Side-chain changes in a minibinder against dynein light chain

The starting design was a 93-residue minibinder that laid two helices and a loop against a mostly helical face of its target, dynein light chain from Schistosomatidae.

Target sequence: MKHYDIVVEANELPTERKTTALTLCVHALDYYHTEKDVAMFMKKNFDKLYGPVWQCIVGHEFGMSITHDEKCFIYIHCGEVSLLLYRCT

Starting design: SLSEEEMEKKVEERAKRMLERVKGIRSLESFKDMKKLLERLIRIYEENGPEDSDLLGLQGEDPEEDYEFGLKLTKEIKKRVDKKIKKLEAEQQ

A model of the two together, with the target as the first chain:
């Protein structure tokens, strides 16, 4: 993965949290070698920053149908990878 | 394990790379938000210590080294973000 062209497909996060998600996502994809580790990193950080229980799915192409808390959802493409991050209490 | 000199070089290289890679999402407002995030991460590192501090960590094999690297990296990224904010504010004149 050479360049990260980030495309925000859908977002309900407030601006500060959106910036957090994008910043951490770029770091995680550069640092970790598996999609599982990227997802774990994103979940751990959001749980610590904003309280549990966040969920994160990282993959290339997947369908989704989820329920999430208000303003607790973002779905992005970063290169070939799709990342879903949400919270549902 | 890394020497002090090797760690500082690796921290600087990673901070530069991360900031370069996020430039496509950068307004003055987003850099100010990044600064707030980085300040919060530094507080979390300092309050929690090595056992619970794998926020911007490395490989996860050595918690003490991962903690030291993560904290230094976060501080270095913040330093560069502060410079970027100052530059962007000057450009608004």
């Amino acid at each position: 993965m050479k360049h990260y062209d980030i495309v925000v497909e859908a977002n309900e996060l407030p601006t500060e949290r959106k910036t957090t998600a994008l910043t951490l996502c770029v770091h995680a994809l550069d640092y970790y070698h598996t999609e599982k580790d990227v997802a774990m990193f994103m979940k751990k950080n959001f749980d610590k920053l904003y309280g549990p229980v966040w969920q994160c799915i990282v993959g290339h192409e997947f369908g989704m149908s989820i329920t999430h808390d208000e303003k607790c959802f973002i779905y992005i493409h970063c290169g070939e990878v799709s990342l879903l991050l949400y919270r549902c209490t | 394990s890394l020497s002090e000199e090797e760690m500082e070089k690796k921290v600087e290289e990673r901070a530069k790379r991360m900031l370069e890679r996020v430039k496509g999402i950068r307004s003055l407002e987003s850099f100010k938000d990044m600064k707030k995030l980085l300040e919060r991460l530094i507080r979390i590192y300092e309050e929690n210590g090595p056992e619970d501090s794998d926020l911007l960590g490395l490989q996860g094999e050595d918690p003490e080294e991962d903690y030291e690297f993560g904290l230094k990296l976060t501080k270095e990224i913040k330093k560069r973000v502060d410079k970027k904010i100052k530059k962007l504010e000057a450009e608004q004149q």

However plausible they seem, all structures and binding effects described here were computed, not measured.

On the binder's first helix, Met18 and Val22 covered target Thr23, Val26 and His27, Arg17 and Arg21 formed salt bridges with target Asp30, and Arg14 leaned on target Tyr31. The second helix set Asp33 against target Glu16 and Thr19, and Leu37 against target Thr20 and Thr23. In the loop that followed, Asp52 and Asp54 paired with target Lys48 and Lys44, while Leu55, Leu56 and Leu58 added nonpolar contact. Each variant was compared with the reference, the best design up to that point.

1. L55I was predicted to bind worse than the starting design. Binder Leu55 had rested against target Asn45 and Lys48, with a backbone hydrogen bond to Asn45, and the variant could not be placed reliably. Isoleucine is just as nonpolar but branches closer to the backbone, which may not have suited this loop.

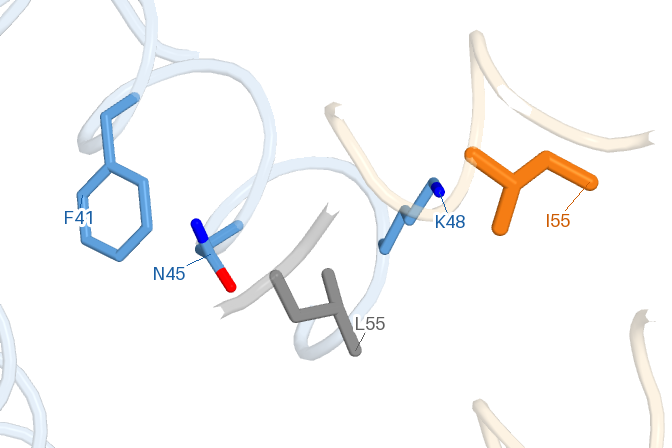
L55I overlaid on the reference pose near target Phe41, Asn45 and Lys48, with the old side chain gray, the new one orange and target residues blue. These views use one predicted model apiece and draw its polar contacts as dashes; the description keeps to bonds found in a majority of the models.

2. D52W was predicted to destabilize the complex. Binder Asp52 had formed a salt bridge with target Lys48, which an uncharged tryptophan cannot supply, and no dependable arrangement of the two chains emerged.

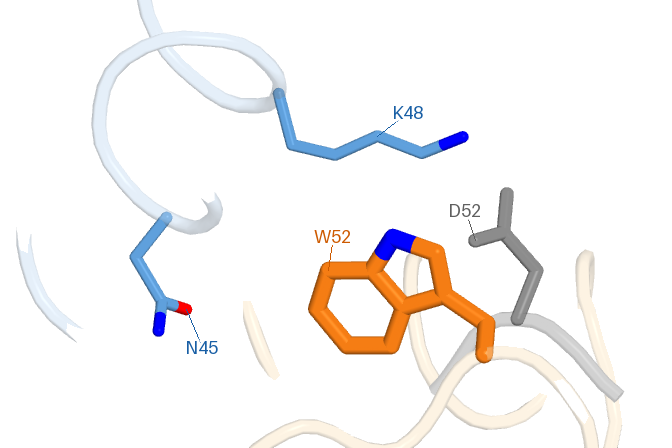
D52W beside target Asn45 and Lys48.

3. With M18K, the design was expected to be a weaker binder. Binder Met18 had lain across target Thr23 and His27. The variant's position was uncertain, but a likely cost was placing a charge where it would be partly shielded from water.

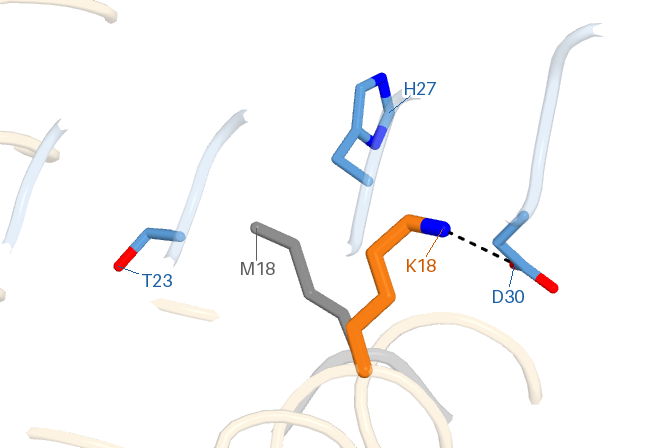
M18K with target Thr23, His27 and Asp30.

4. D52W+L56N was predicted to bind worse. The binder gave up both the partner for target Lys48 and the leucine lying against target His27, and found no clear placement. Since D52W had already hurt alone, the effect of the asparagine remained unknown.

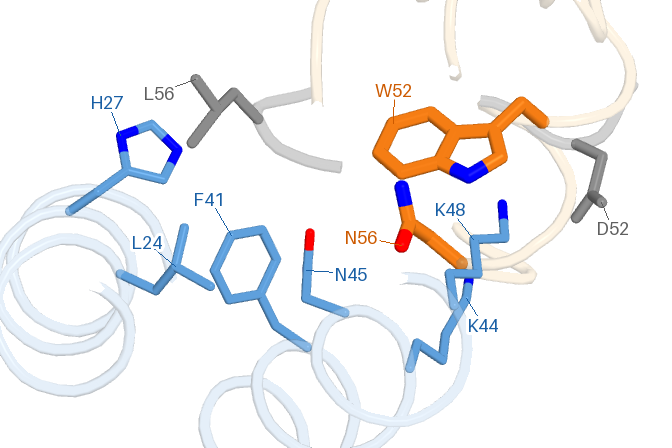
D52W+L56N overlaid on the reference pose near target His27, Phe41 and Lys48.

5. For D52A, the prediction was a less stable complex. Again the carboxylate facing target Lys48 was gone, and again the docking was unresolved. With a small and a large replacement both unfavorable, lost charge was a better explanation than crowding.

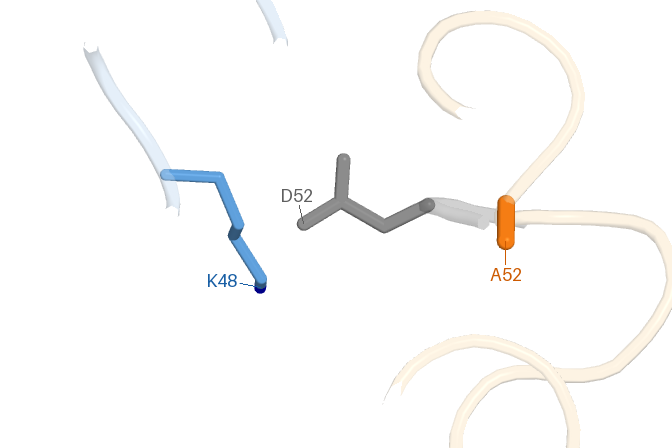
D52A next to target Lys48.

6. L56K+L58F was expected to make a weaker binder. Binder Leu56 and Leu58 had met the rings of target His27 and Tyr31, respectively. Without a trustworthy structure, the new charge could not be separated from the added bulk, and the starting design remained the reference.

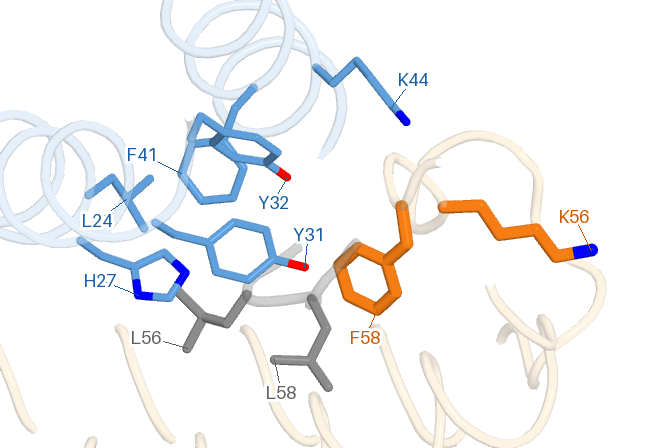
L56K+L58F overlaid on the reference pose near target His27, Tyr31 and Phe41.

7. G24I+D33F was predicted to bind better and became the reference. Binder Gly24 had made no lasting contact, whereas Ile24 reached target Ile6. Binder Phe33 kept the aspartate's contacts with target Glu16 and Thr19 and added Thr15. More nonpolar surface and the removal of a negative charge beside Glu16 could both have helped, though neither mutation was tested alone.

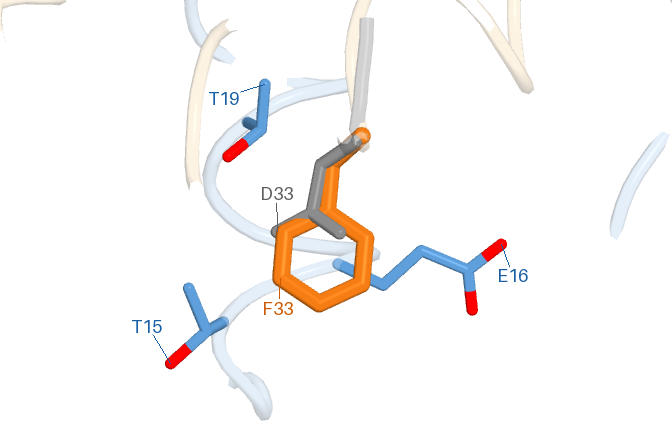
D33F against target Thr15, Glu16 and Thr19.

8. R14Y left predicted binding about the same and was not kept. In the reference, binder Arg14 touched target Tyr31 and now also formed a salt bridge with Asp30; tyrosine kept only the Tyr31 contact. Nearby, binder Leu58 and Gln59 lost backbone hydrogen bonds to target Tyr31, while Leu58 gained one to Tyr32. That salt bridge appeared dispensable.

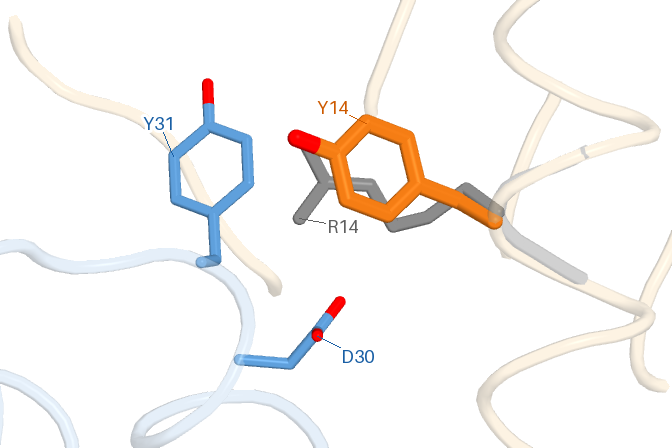
R14Y beside target Asp30 and Tyr31.

9. S30L was predicted to destabilize the complex severely. Binder Ser30 had only grazed target Thr19, so lost contacts did not explain the result. The variant had no reliable placement, perhaps because leucine needed more room than this spot on the second helix allowed.

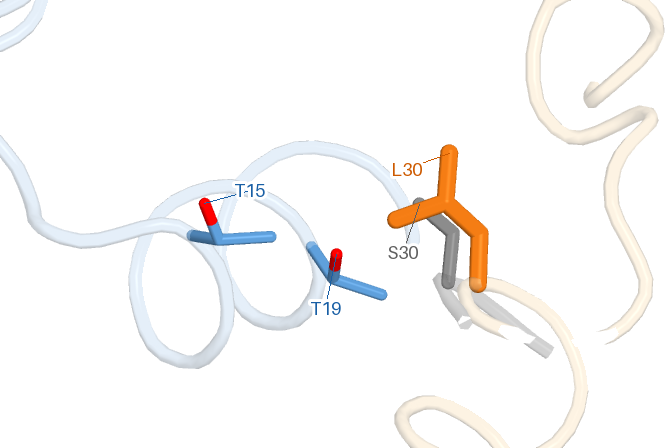
S30L near target Thr15 and Thr19.

10. L56M was expected to give a stronger binder and was carried forward. Like the leucine, binder Met56 lay against target His27 and made a backbone hydrogen bond to it, but it no longer touched target Phe41. Binder Met18 gained contact with target Val26, and binder Phe69 with target Tyr31, while binder Leu58 and Gln59 lost their links to that tyrosine. The flexible, unbranched methionine may have let the wider interface settle differently.

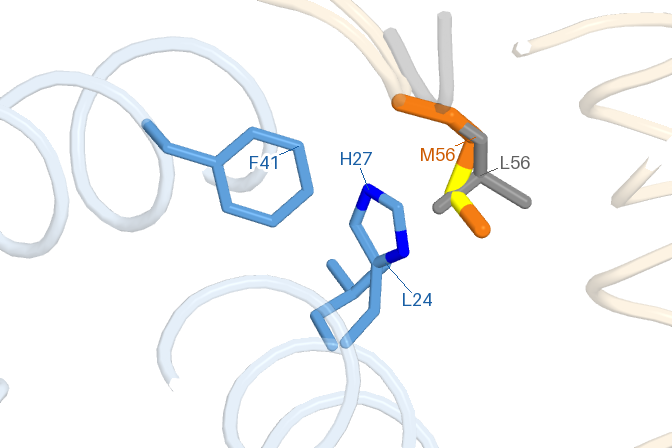
L56M with target Leu24, His27 and Phe41.

11. M18Q+R21K was predicted to bind far worse. Binder Met18 had covered target Thr23, Val26 and His27, and binder Arg21 had lain along target Tyr4 and Val26. No convincing complex emerged. A polar residue at position 18 recalled M18K, although the shorter lysine at position 21 may have shared the blame.

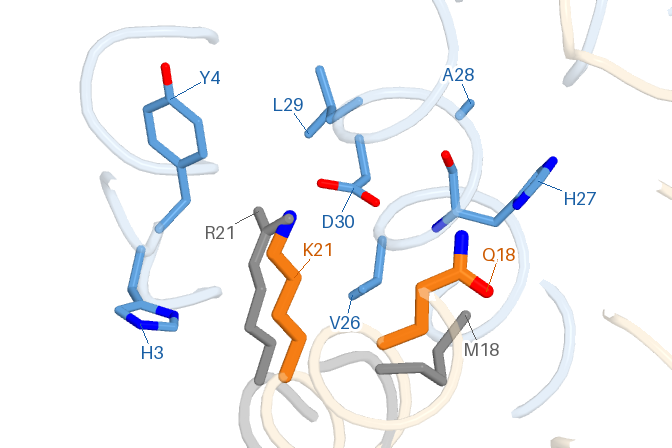
M18Q+R21K overlaid on the reference pose near target Tyr4, Val26, His27 and Asp30.

12. R14M was predicted to stabilize the complex and joined the reference. Binder Met14 stayed against target Tyr31 and gave up the salt bridge to Asp30. Tyrosine had made the same trade without benefit, so the contacts alone did not explain the gain; a pliable nonpolar chain may simply have fitted the ring better.

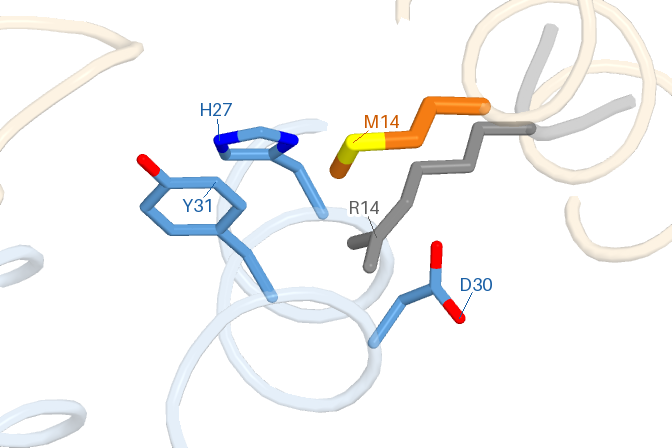
R14M near target His27, Asp30 and Tyr31.

13. With M18L+L41F, the design was expected to be a stronger binder, and both mutations were kept. Binder Leu18 held on to target Thr23 and His27 but lost Val26. Binder Leu41 had only skimmed the surface, whereas Phe41 sat against target Leu24 and Leu49. Binder Met34 also shifted from target Thr23 to Thr19, and binder Leu58 lost its backbone hydrogen bond to target Tyr32. The larger ring plausibly filled a nonpolar gap, but its contribution was not isolated.

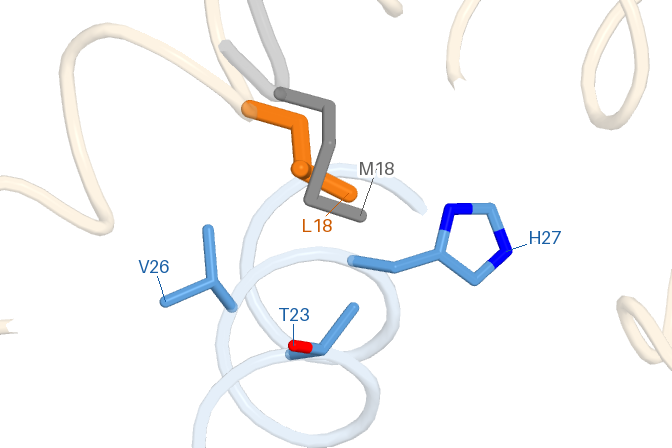
M18L with target Thr23, Val26 and His27.

14. K23I+F33D was predicted to bind worse. Binder Lys23 had formed a salt bridge with target Asp5, and isoleucine found no consistent partner. Binder Asp33 lost the contact with target Thr15 and returned a negative charge to the vicinity of Glu16. Either change could have outweighed the contact that binder Leu18 gained with target Val26.

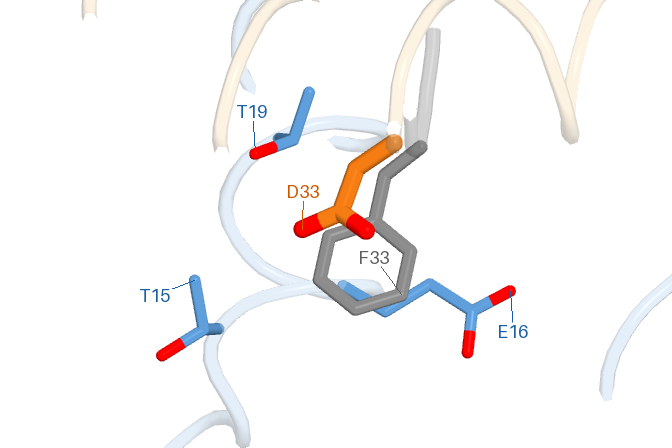
F33D beside target Thr15, Glu16 and Thr19.

15. F41L+M56L, which restored two original leucines, was expected to yield a much weaker binder. Binder Leu41 lost target Leu24 and merely brushed Asn45 and Leu49. Binder Leu56 kept its backbone hydrogen bond to target His27, but its packing moved to target Phe41, and binder Met34 slid back from target Thr19 to Thr23. The loss agreed with the earlier benefit of L56M, and its size suggested that the binder's Phe41 mattered too.

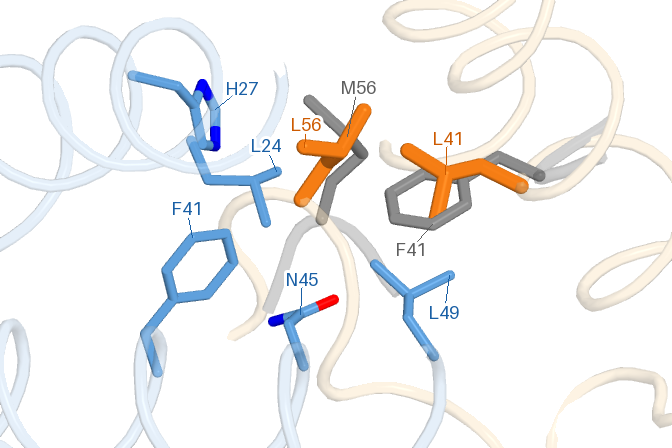
F41L+M56L with target Leu24, His27, Phe41, Asn45 and Leu49.

16. M34E+L37Q was predicted to destabilize the complex greatly. Binder Met34 had touched target Thr19, and binder Leu37 had nestled among target Thr20, Thr23, Leu24 and Leu49. The variant could not be docked with any certainty. Charged and polar groups probably suited this patch poorly, since they would have to shed water to occupy it.

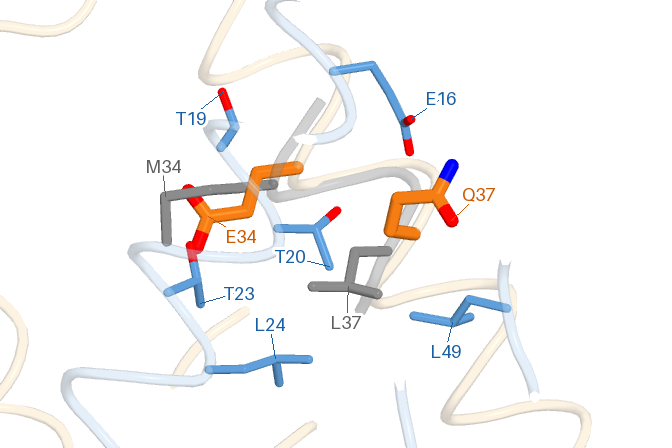
M34E+L37Q overlaid on the reference pose near target Thr19, Thr20, Thr23, Leu24 and Leu49.

17. For F33Y+L37H, predicted binding was far worse. Binder Phe33 had covered target Thr15, Glu16 and Thr19, next to the patch held by binder Leu37, and the variant's placement was unclear. A second setback involving a polar residue at position 37 pointed toward that site, though the tyrosine hydroxyl could also have contributed.

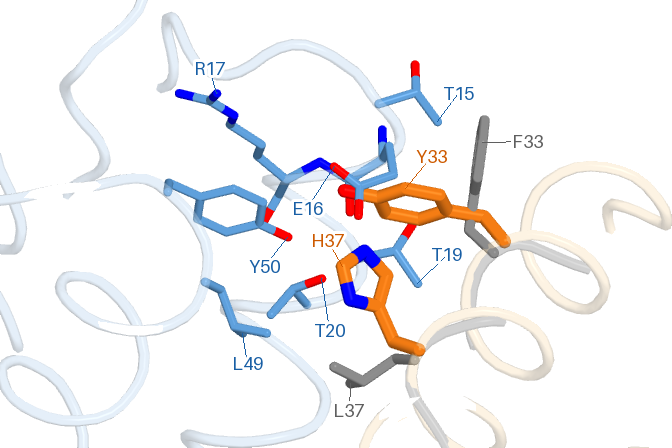
F33Y+L37H overlaid on the reference pose near target Thr15, Glu16, Thr19, Thr20 and Leu49.

18. F33D+L55W was expected to be a weaker binder. Binder Asp33 retained only target Glu16, and binder Trp55 kept the backbone hydrogen bond to target Asn45 but left Lys48. Binder Leu18 and Met34 lost target Thr23 and Thr19, respectively, although binder Met56 gained a backbone hydrogen bond to target Tyr32. Thinner packing was the likely cost, and either mutation could have been responsible.

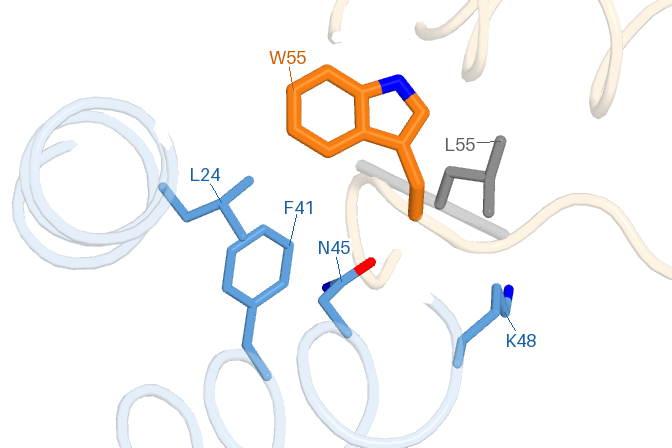
L55W near target Leu24, Phe41, Asn45 and Lys48.

19. V22A was predicted to bind about as well as the reference and was not adopted. Binder Val22 had rested on target Val26, which alanine scarcely reached, and binder Arg21 lost its contact there too. Close packing at Val26 apparently added little.

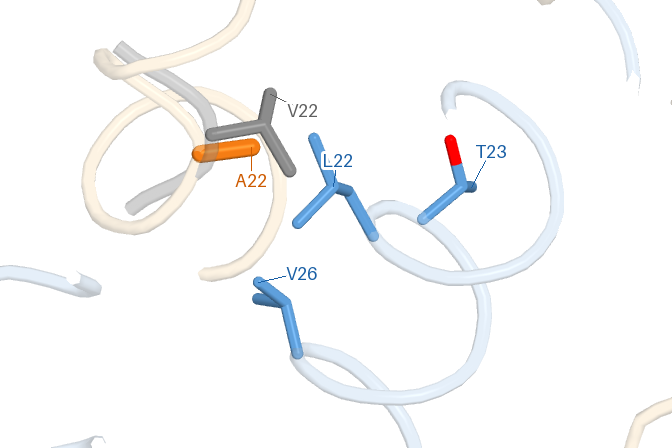
V22A with target Leu22, Thr23 and Val26.

The best design overall was variant 13, which carried R14M+M18L+G24I+D33F+L41F+L56M. It was predicted to bind far better than the starting design, with a confidently modelled interface.

Final design: SLSEEEMEKKVEEMAKRLLERVKIIRSLESFKFMKKLLERFIRIYEENGPEDSDLMGLQGEDPEEDYEFGLKLTKEIKKRVDKKIKKLEAEQQ

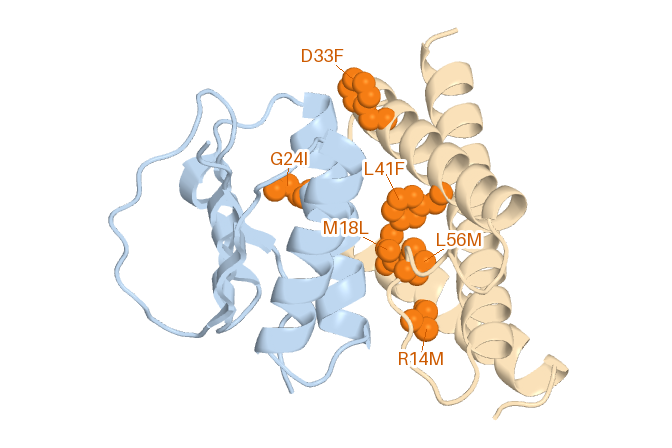
The final complex, with the target pale blue, the binder pale orange and side chains that differ from the start as orange spheres.

Taken together, the predictions favored nonpolar coverage of the target's helices. On the binder's second helix, that meant Phe33 over target Thr15, Glu16 and Thr19, with Leu37 and Phe41 meeting target Leu24 and Leu49, although these positions were only changed alongside others. On the first helix, they favored Met14 against target Tyr31 and leucine or methionine at position 18 against target Thr23 and His27. In the loop, they favored Met56 at target His27 and Leu55 at target Asn45 and Lys48, each with a backbone hydrogen bond. Binder Ile24 was retained, but its contact with target Ile6 did not persist.

Around this core, the best design kept salt bridges from binder Arg17 and Arg21 to target Asp30, from Lys23 to target Asp5, and from Asp54 to target Lys44. Binder Asp52 was also favored, at least in the starting design. The predictions argued against lysine at binder position 18, leucine at 30 and isoleucine at 55. On the less direct evidence of paired mutations, they also discouraged aspartate at 33 and polar or charged side chains at 34, 37 and 56.